# Designing a minibinder for a Flavobacterium heme-binding protein

The target is a heme-binding protein from Flavobacterium, or possibly one domain of it. Its site combines an exposed strand, the loops at either end and a neighbouring helix.

Target sequence: MTTATQNSENLFSDNSDASLSAMEHKSKEMKIRGVGIIAFLEGGKGNWVSKMKVMGALKNEEVNFLAVAYSKAGEMVDTLKNSGTSDRTPLLGEFKFIGGVIEKVNNGYVLAVFSGATGEEDTVVAALGLEFILSKLK

Starting binder, 67 residues: SRRRLFRAIIEPVAEASDWLDRRAKERGQPGADGATIEVVVSVDDDERVRARMIISFGSTVRIIVIN

The predicted pose of the binder on its target:
């Protein structure tokens, strides 16, 4: 729980590195490699700040995990729904892949993404990072 | 309003990926494990998208500006 003098963006910025570290630890426990993202989206304007960390590898021979992770994030910023769950027609560069999760908070949204494994595995890592940040904002 | 932030960062993300690959090869650290990117995106009153990427790998930093 935060005091009335702090806001969600500051708490996000103070805790984003720790959230990424928690995601990275989880990915190592699960023996998966990829790219993780945590982000704060300011309500109403479309402004956002994000941090990405390579957690094992940024790509393999078939998939650029960095590009896919940002594709999931871009979809979520536009739809305000978990990646792959919107009814909206996909825009160019969107694949409706599972692996990103988003939640409304005071004055905005927090989202997390992982890309590197199956959609289910990606979601486990992403959800852990999102819940870490949410625990600090409440 | 619509948020089309992915379109604004697609080419910069590709540039960041290429840069990280080159640095990873130079350092013998395939996959660029541990690299980070911070992106700040803003949308002004005319709905123009501006962004800045700060890319870090080890002690090396690269900044990409999107106008």
């Amino acid at each position: 729980m935060t005091t009335a003098t702090q806001n969600s963006e500051n708490l996000f910025s103070d805790n984003s590195d720790a959230s990424l570290s928690a995601m990275e630890h989880k990915s190592k426990e699960m023996k998966i490699r990829g790219v993780g993202i945590i982000a704060f989206l300011e309500g109403g304007k479309g402004n956002w700040v994000s941090k990405m960390k390579v957690m094992g590898a940024l790509k393999n021979e078939e998939v650029n995990f960095l590009a896919v992770a940002y594709s999931k994030a871009g979809e979520m910023v536009d739809t305000l729904k978990n990646s792959g769950t919107s009814d909206r027609t996909p825009l160019l560069g969107e694949f409706k892949f599972i692996g990103g999760v988003i939640e409304k908070v005071n004055n905005g949204y927090v989202l997390a993404v992982f890309s590197g494994a199956t959609g289910e595995e990606d979601t486990v890592v992403a959800a852990l990072g999102l819940e870490f940040i949410l625990s600090k904002l409440k | 309003s619509r948020r089309r932030l992915f379109r604004a960062i697609i080419e910069p993300v590709a540039e960041a990926s290429d840069w990280l690959d080159r640095r990873a090869k130079e350092r013998g650290q395939p996959g660029a494990d541990g690299a980070t990117i911070e992106v700040v995106v803003s949308v002004d009153d005319d709905e123009r998208v501006r962004a800045r990427m700060i890319i870090s790998f080890g002690s090396t930093v690269r900044i990409i500006v999107i106008n």

The binder's first strand, from Gly34 to Val43, pairs with the backbone of target Asn47 to Val54. Its first helix lies against target Trp48, Leu66, Tyr70 and Gly74, and the connecting loop meets target Gly56 and Leu58.

Every structure and binding outcome here is computed rather than measured. Each mutant is made from, and compared with, the best design so far, called the incumbent. Residues belong to the binder unless marked as the target's.

## The paired strand and its neighbours

Q: Does changing Leu5 to Ile and Gly34 to Ala reduce predicted binding?

A: Yes, it reduces it greatly, and no reliable complex emerges. In the incumbent, Leu5 rests on target Gly46 and Trp48, while Gly34 forms a backbone hydrogen bond with target Val54. The strand's entrance may lack room for even a methyl group, though neither substitution is tested alone.

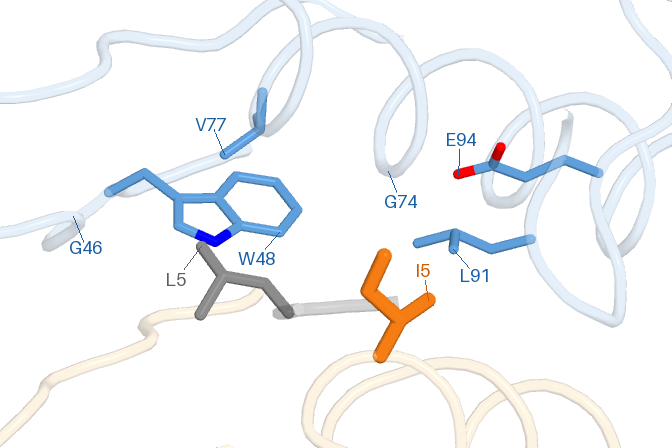
Leu5 to Ile, overlaid on the incumbent's pose near target Gly46 and Trp48, with the old side chain gray, the new one orange and target residues blue. These views use one predicted model apiece and draw its polar contacts as dashes; the text counts only contacts that most of the models share.

Q: How does predicted binding shift, if at all, with Val13 to Ile, Ala35 to Gln and Ser42 to Ala?

A: It shifts far downward. Ile13 and Ala42 keep their predecessors' contacts. Gln35 retains the backbone bond to target Val54 but no longer nestles against it, and Gly31 loses its bond to target Leu58. A long polar side chain may fit poorly beside valine.

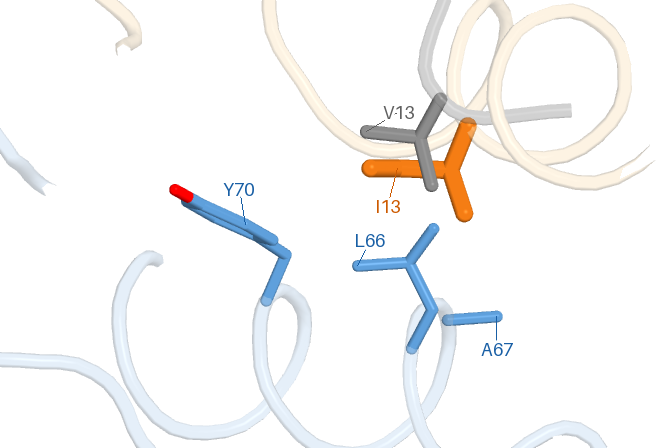
Val13 to Ile, with target Leu66, Ala67 and Tyr70.

Q: Will the target be bound less tightly in the model after Phe6 to Trp, Ala32 to Ser and Asp33 to Leu?

A: Yes, far less tightly. On the helix, Trp6 loses contact with target Ser71. In the loop, Ser32 only grazes target Leu58, Leu33 cannot make aspartate's hydrogen bond to target Gly56, and the Gly31 backbone bond disappears. A loosened loop is a plausible cause.

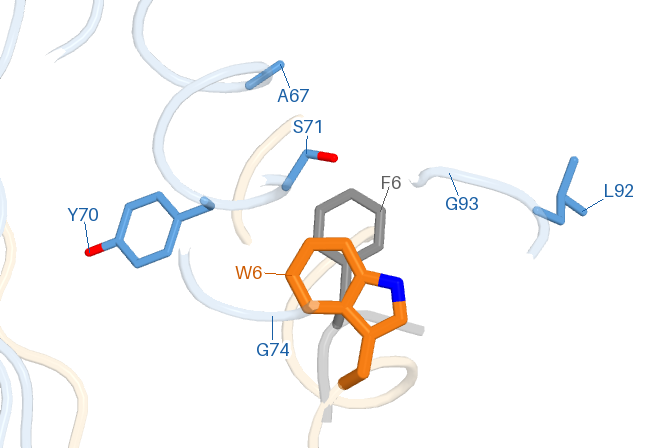
Phe6 to Trp, with target Tyr70, Ser71 and Gly74.

Q: Does changing Arg2 to Ile, Arg3 to His and Gly34 to Trp reduce predicted binding?

A: Yes, severely, leaving the binder's placement uncertain. Both arginines lie near target Asp78 in the incumbent, with Arg3 bonding to it through the backbone. Gly34 is again replaced, which suggests that a side chain there obstructs strand pairing.

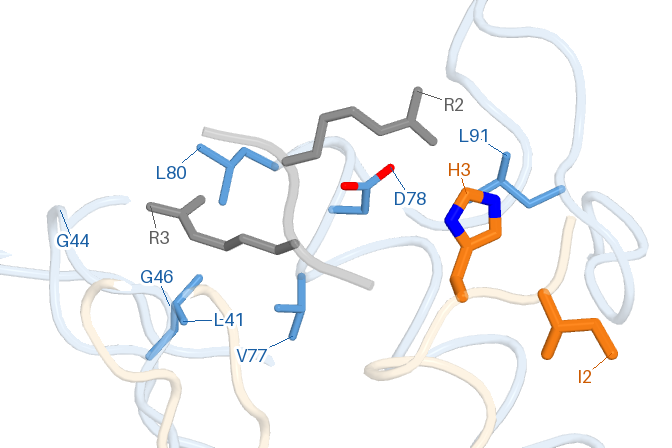
Arg2 to Ile and Arg3 to His, overlaid on the incumbent's pose near target Asp78 and Leu91.

Q: Which way, if any, does computed binding move with Val39 to Arg and Ser42 to Pro?

A: It moves steeply downward, with no dependable docking. Val39 pairs with target Ser50 in the incumbent, and Ser42 brushes target Asn47. Proline lacks a backbone NH and may distort the strand, while arginine may be too bulky.

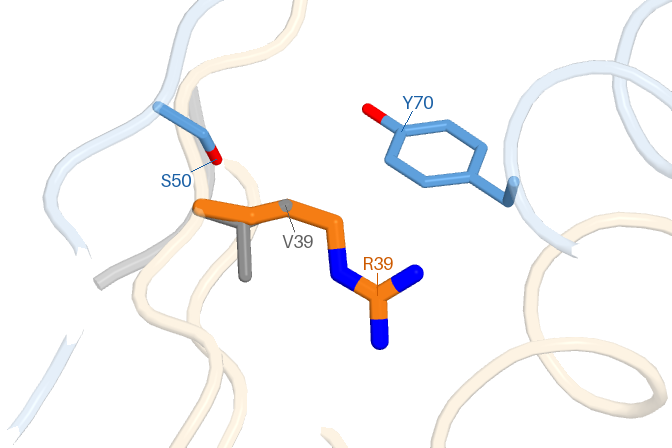
Val39 to Arg, with target Ser50 and Tyr70.

Q: Is the target predicted to be held less tightly after Phe6 to Met and Val39 to Thr?

A: No, more tightly, and this mutant becomes the incumbent. Met6 keeps the contact with target Gly74 but gives up target Tyr70 and Ser71. Thr39, branched like valine and well suited to strands, preserves the backbone bond to target Ser50, and Thr36 now reaches target Lys51. These contacts do not clearly explain the gain.

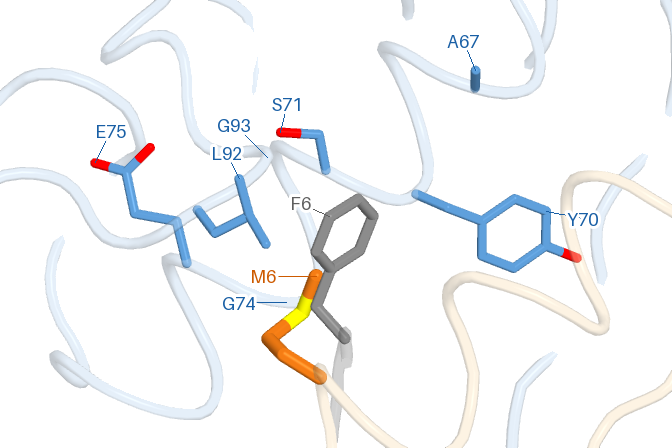
Phe6 to Met, with target Tyr70, Ser71 and Gly74.

## Around target Tyr70 and Met52

Q: Does changing Val13 to Ala and Ala32 to Val reduce modelled binding?

A: Yes, it reduces it. Ala13 still meets target Tyr70, though alanine offers less nonpolar surface. Val32 adds contact with target Val54, but Ala35 loses its own packing there, and Gly31 its bond to target Leu58.

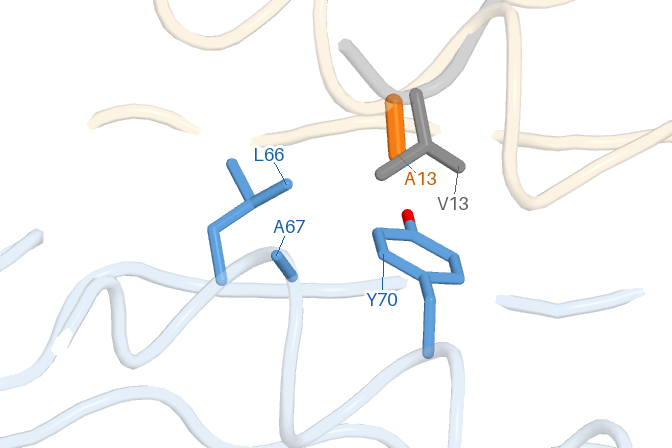
Val13 to Ala, with target Leu66, Ala67 and Tyr70.

Q: How does predicted binding shift, if at all, with Leu5 to His and Ile37 to Met?

A: It hardly shifts, so neither substitution is kept. His5 adds hydrogen bonds to target Gly46 and Asp78, and the longer Met37 reaches target Tyr70 while staying against target Met52. Extra contacts alone do not ensure a better prediction.

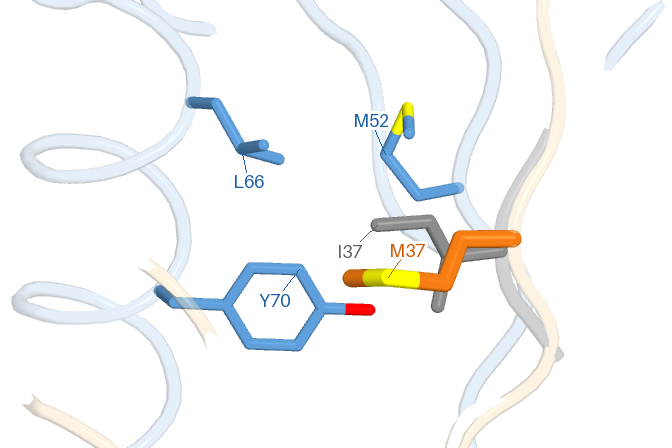
Ile37 to Met, with target Met52, Leu66 and Tyr70.

Q: Will the modelled grip loosen after Leu5 to Phe, Ile37 to Asp and Glu38 to Gln?

A: Yes, drastically, and no convincing complex forms. Leu5 touches target Gly46 in the incumbent, and phenylalanine adds bulk there. Asp37 would put a charge where isoleucine meets nonpolar target Met52, and neutral Gln38 cannot keep the salt bridge to target Lys51. Any of these could contribute.

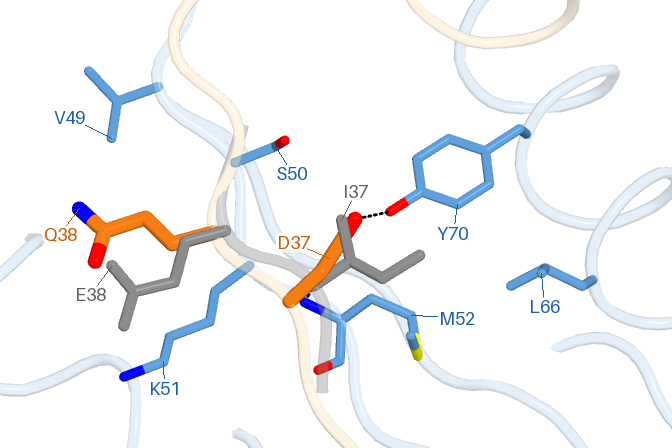
Ile37 to Asp and Glu38 to Gln, with target Lys51 and Met52.

Q: Does changing Arg3 to Glu and Ile37 to Met reduce predicted binding?

A: No, binding roughly holds, and the incumbent stays. Glu3 removes a positive charge near target Arg88 but also forfeits contact with target Leu91, effects that may cancel. Met37 again reaches target Tyr70 without evident benefit.

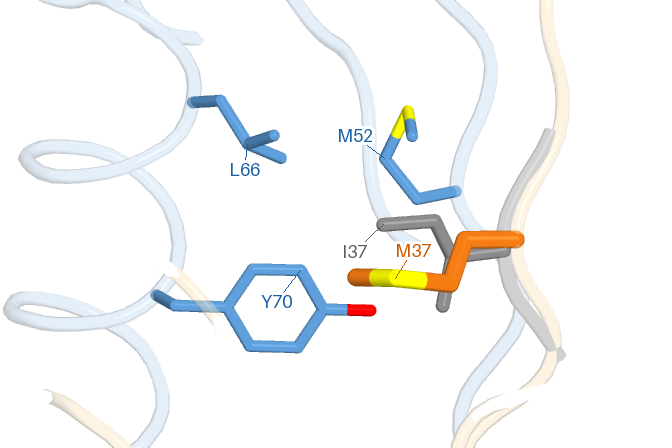
Ile37 to Met, beside target Met52 and Tyr70.

Q: What happens to computed binding with Ala35 to Phe, Glu38 to Ile and Val43 to Ser?

A: It falls sharply, and the binder cannot be placed reliably. Phenylalanine may crowd target Val54 where alanine fits, and Ile38 cannot form the salt bridge to target Lys51. Val43 bonds to target Asn47 through its backbone, which serine could in principle also do.

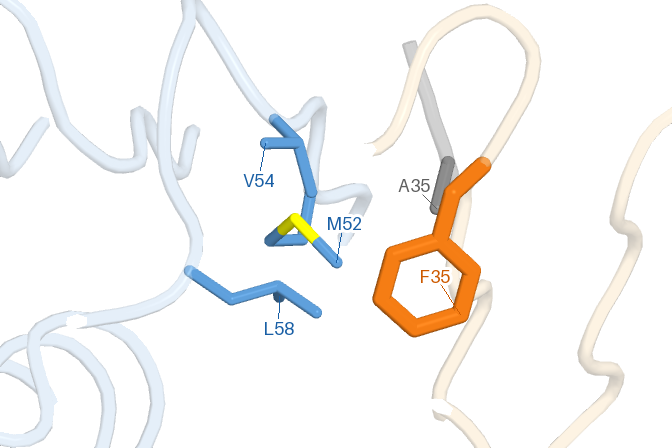
Ala35 to Phe, with target Met52, Val54 and Leu58.

## The helix face, the loop and the strand's entrance

Q: Is the target predicted to be bound less tightly after Leu5 to His and Ile10 to Met?

A: No, about equally tightly, so the incumbent stands. His5 touches target Gly46 just as leucine does. Ile10 has no consistent partner, and Met10 only skims target Ala67, Tyr70 and Ser71.

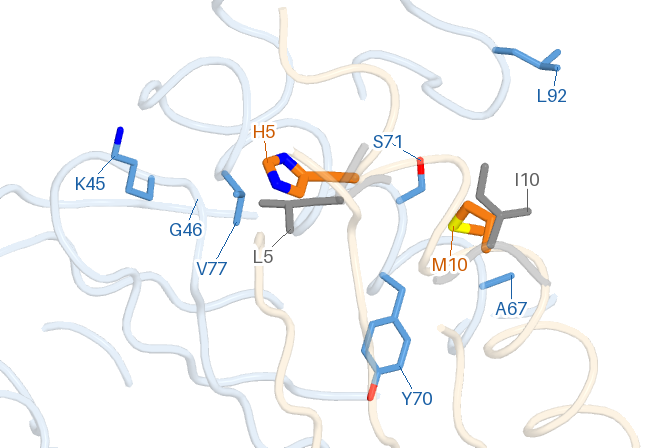
Leu5 to His and Ile10 to Met, with target Gly46, Ala67, Tyr70 and Ser71.

Q: Does changing Pro12 to Met, Ala32 to Val and Ile37 to Met reduce modelled binding?

A: No, it stays about level, and none is adopted. Both methionines gain contact with target Tyr70, and Val32 with target Val54. Since Val32 is tolerated here, Ala13 seems the likelier cause of the earlier decline with that pair.

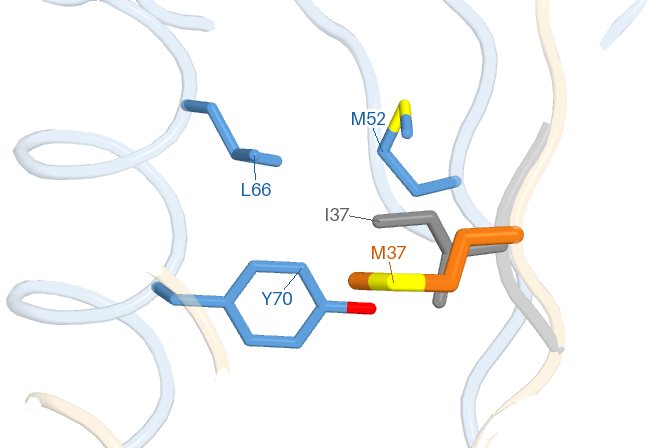
Ile37 to Met, near target Met52, Leu66 and Tyr70.

Q: How does predicted binding shift, if at all, with Asp33 to Phe and Ala35 to Val?

A: It shifts far downward, and the binder changes position. Phe33 removes a negative charge near target Glu24 but loses the hydrogen bond to target Gly56. Val35 still meets target Val54, yet Gly31 no longer bonds to target Leu58. Anchoring the loop may matter more than relieving repulsion.

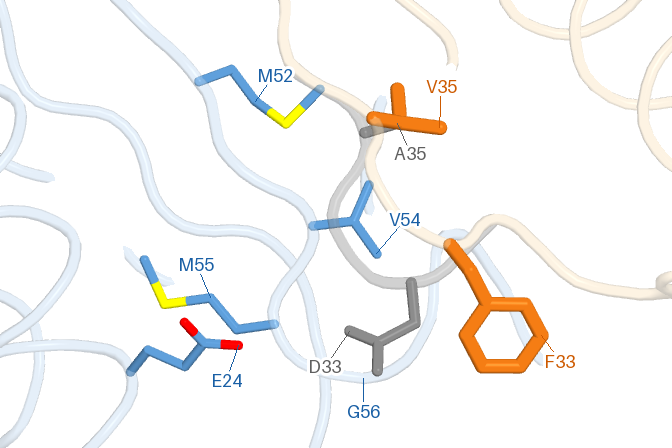
Ala35 to Val and Asp33 to Phe, with target Glu24, Val54 and Gly56.

Q: Will the target be held less tightly in the model after Leu5 to His, Ile9 to Leu and Pro12 to Met?

A: No, more tightly, and all three enter the incumbent. Leu9 settles against target Trp48 and Tyr70, which isoleucine only grazes. His5 hydrogen-bonds to target Trp48 and touches target Val77, while Met12 has no steady partner. His5 and Met12 each appear in earlier neutral mutants, so leucine's fit against the aromatic rings is a plausible contributor, though it is not isolated.

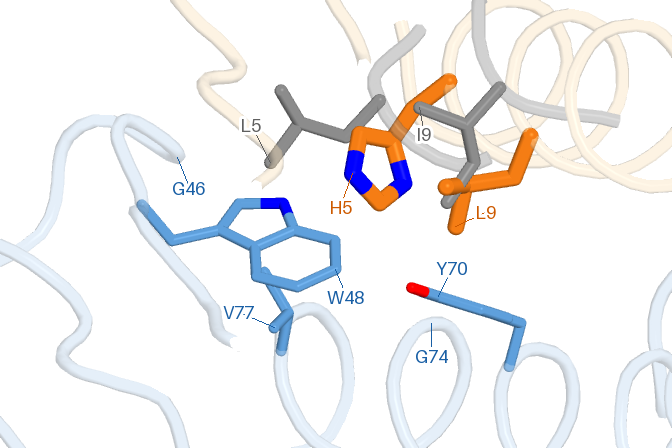
Leu5 to His and Ile9 to Leu, with target Trp48, Tyr70 and Val77.

Q: Does changing Ala35 to Asp and Met53 to His reduce predicted binding?

A: Yes, greatly. Asp35 keeps its backbone bond but loses packing against target Val54, and the loop pulls away from target Leu58. On the second strand, His53 loses methionine's contact with target Tyr70. Both positions probably prefer nonpolar side chains.

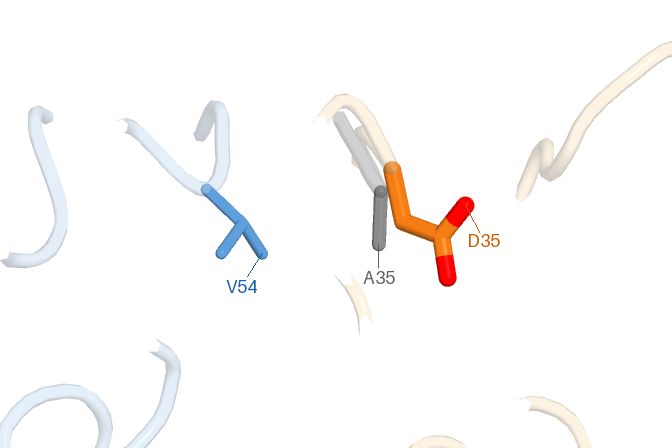
Ala35 to Asp, with target Val54.

Q: Which way, if any, does computed binding move with Met6 to Tyr and Ala35 to Ser?

A: It moves far downward. Tyr6 adds a hydrogen bond to the backbone of target Gly93, but His5 lets go of target Trp48, and Ser35 loses alanine's packing against target Val54. The larger ring, serine's polarity or both may be responsible.

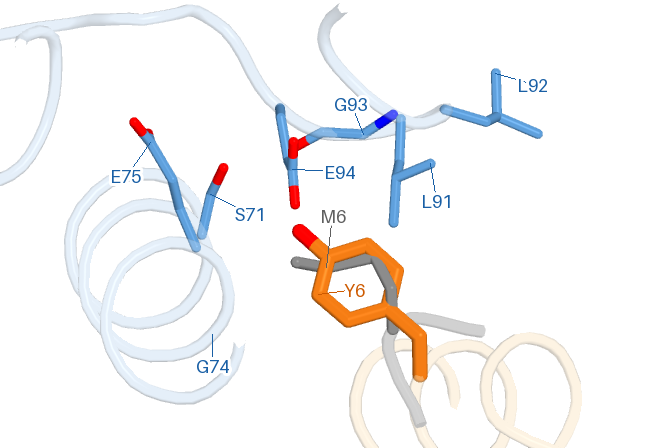
Met6 to Tyr, with target Gly74, Gly93 and Glu94.

Q: Is the target predicted to be bound less tightly after Val13 to Ile, Gly31 to Phe and Thr36 to Val?

A: Yes, less tightly. Ile13 keeps valine's partners, Phe31 adds target Ala57 while retaining its backbone bond, and Val36 adds target Lys51. Met53 loses target Tyr70, but otherwise the contacts offer little explanation.

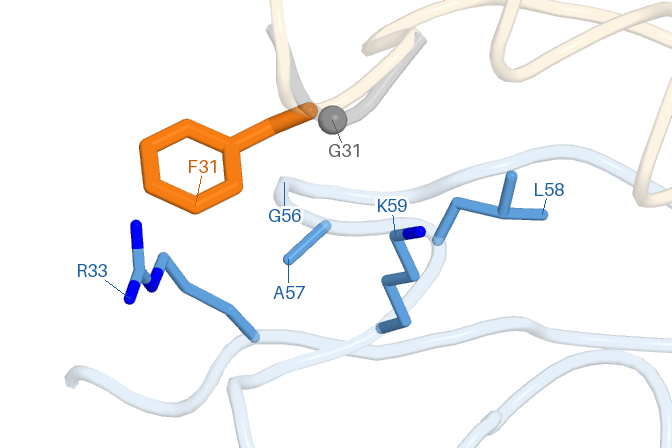
Gly31 to Phe, with target Ala57 and Leu58.

## The whole interface

The best design carries Leu5 to His, Phe6 to Met, Ile9 to Leu, Pro12 to Met and Val39 to Thr. Its interface is modelled with confidence, and it is predicted to bind far better than the starting binder.

Final sequence: SRRRHMRALIEMVAEASDWLDRRAKERGQPGADGATIETVVSVDDDERVRARMIISFGSTVRIIVIN

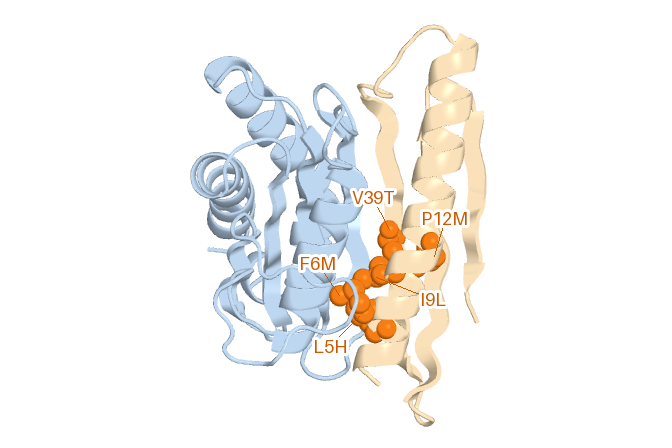
The final complex, with the target pale blue, the binder pale orange and the substituted side chains as orange spheres.

The predictions favor an uninterrupted strand paired with target Trp48 to Val54, entered through Gly34 and Ala35. Every mutant replacing either small residue fares far worse, though always alongside other substitutions. Further along, they favor nonpolar Ile or Met at 37, Glu38 opposite target Lys51, and a compact residue such as Thr39.

On the helix, they favor His5 and Leu9 against target Trp48, flexible Met6 over target Gly74, and Val13 beside target Tyr70, which Met53 also touches. In the loop, they favor keeping the hydrogen bonds from Gly31 to target Leu58 and from Asp33 to target Gly56. Judging from combined substitutions, they discourage bulk or polarity at 34 and 35, charge at 37 or 39, and proline within the paired strand.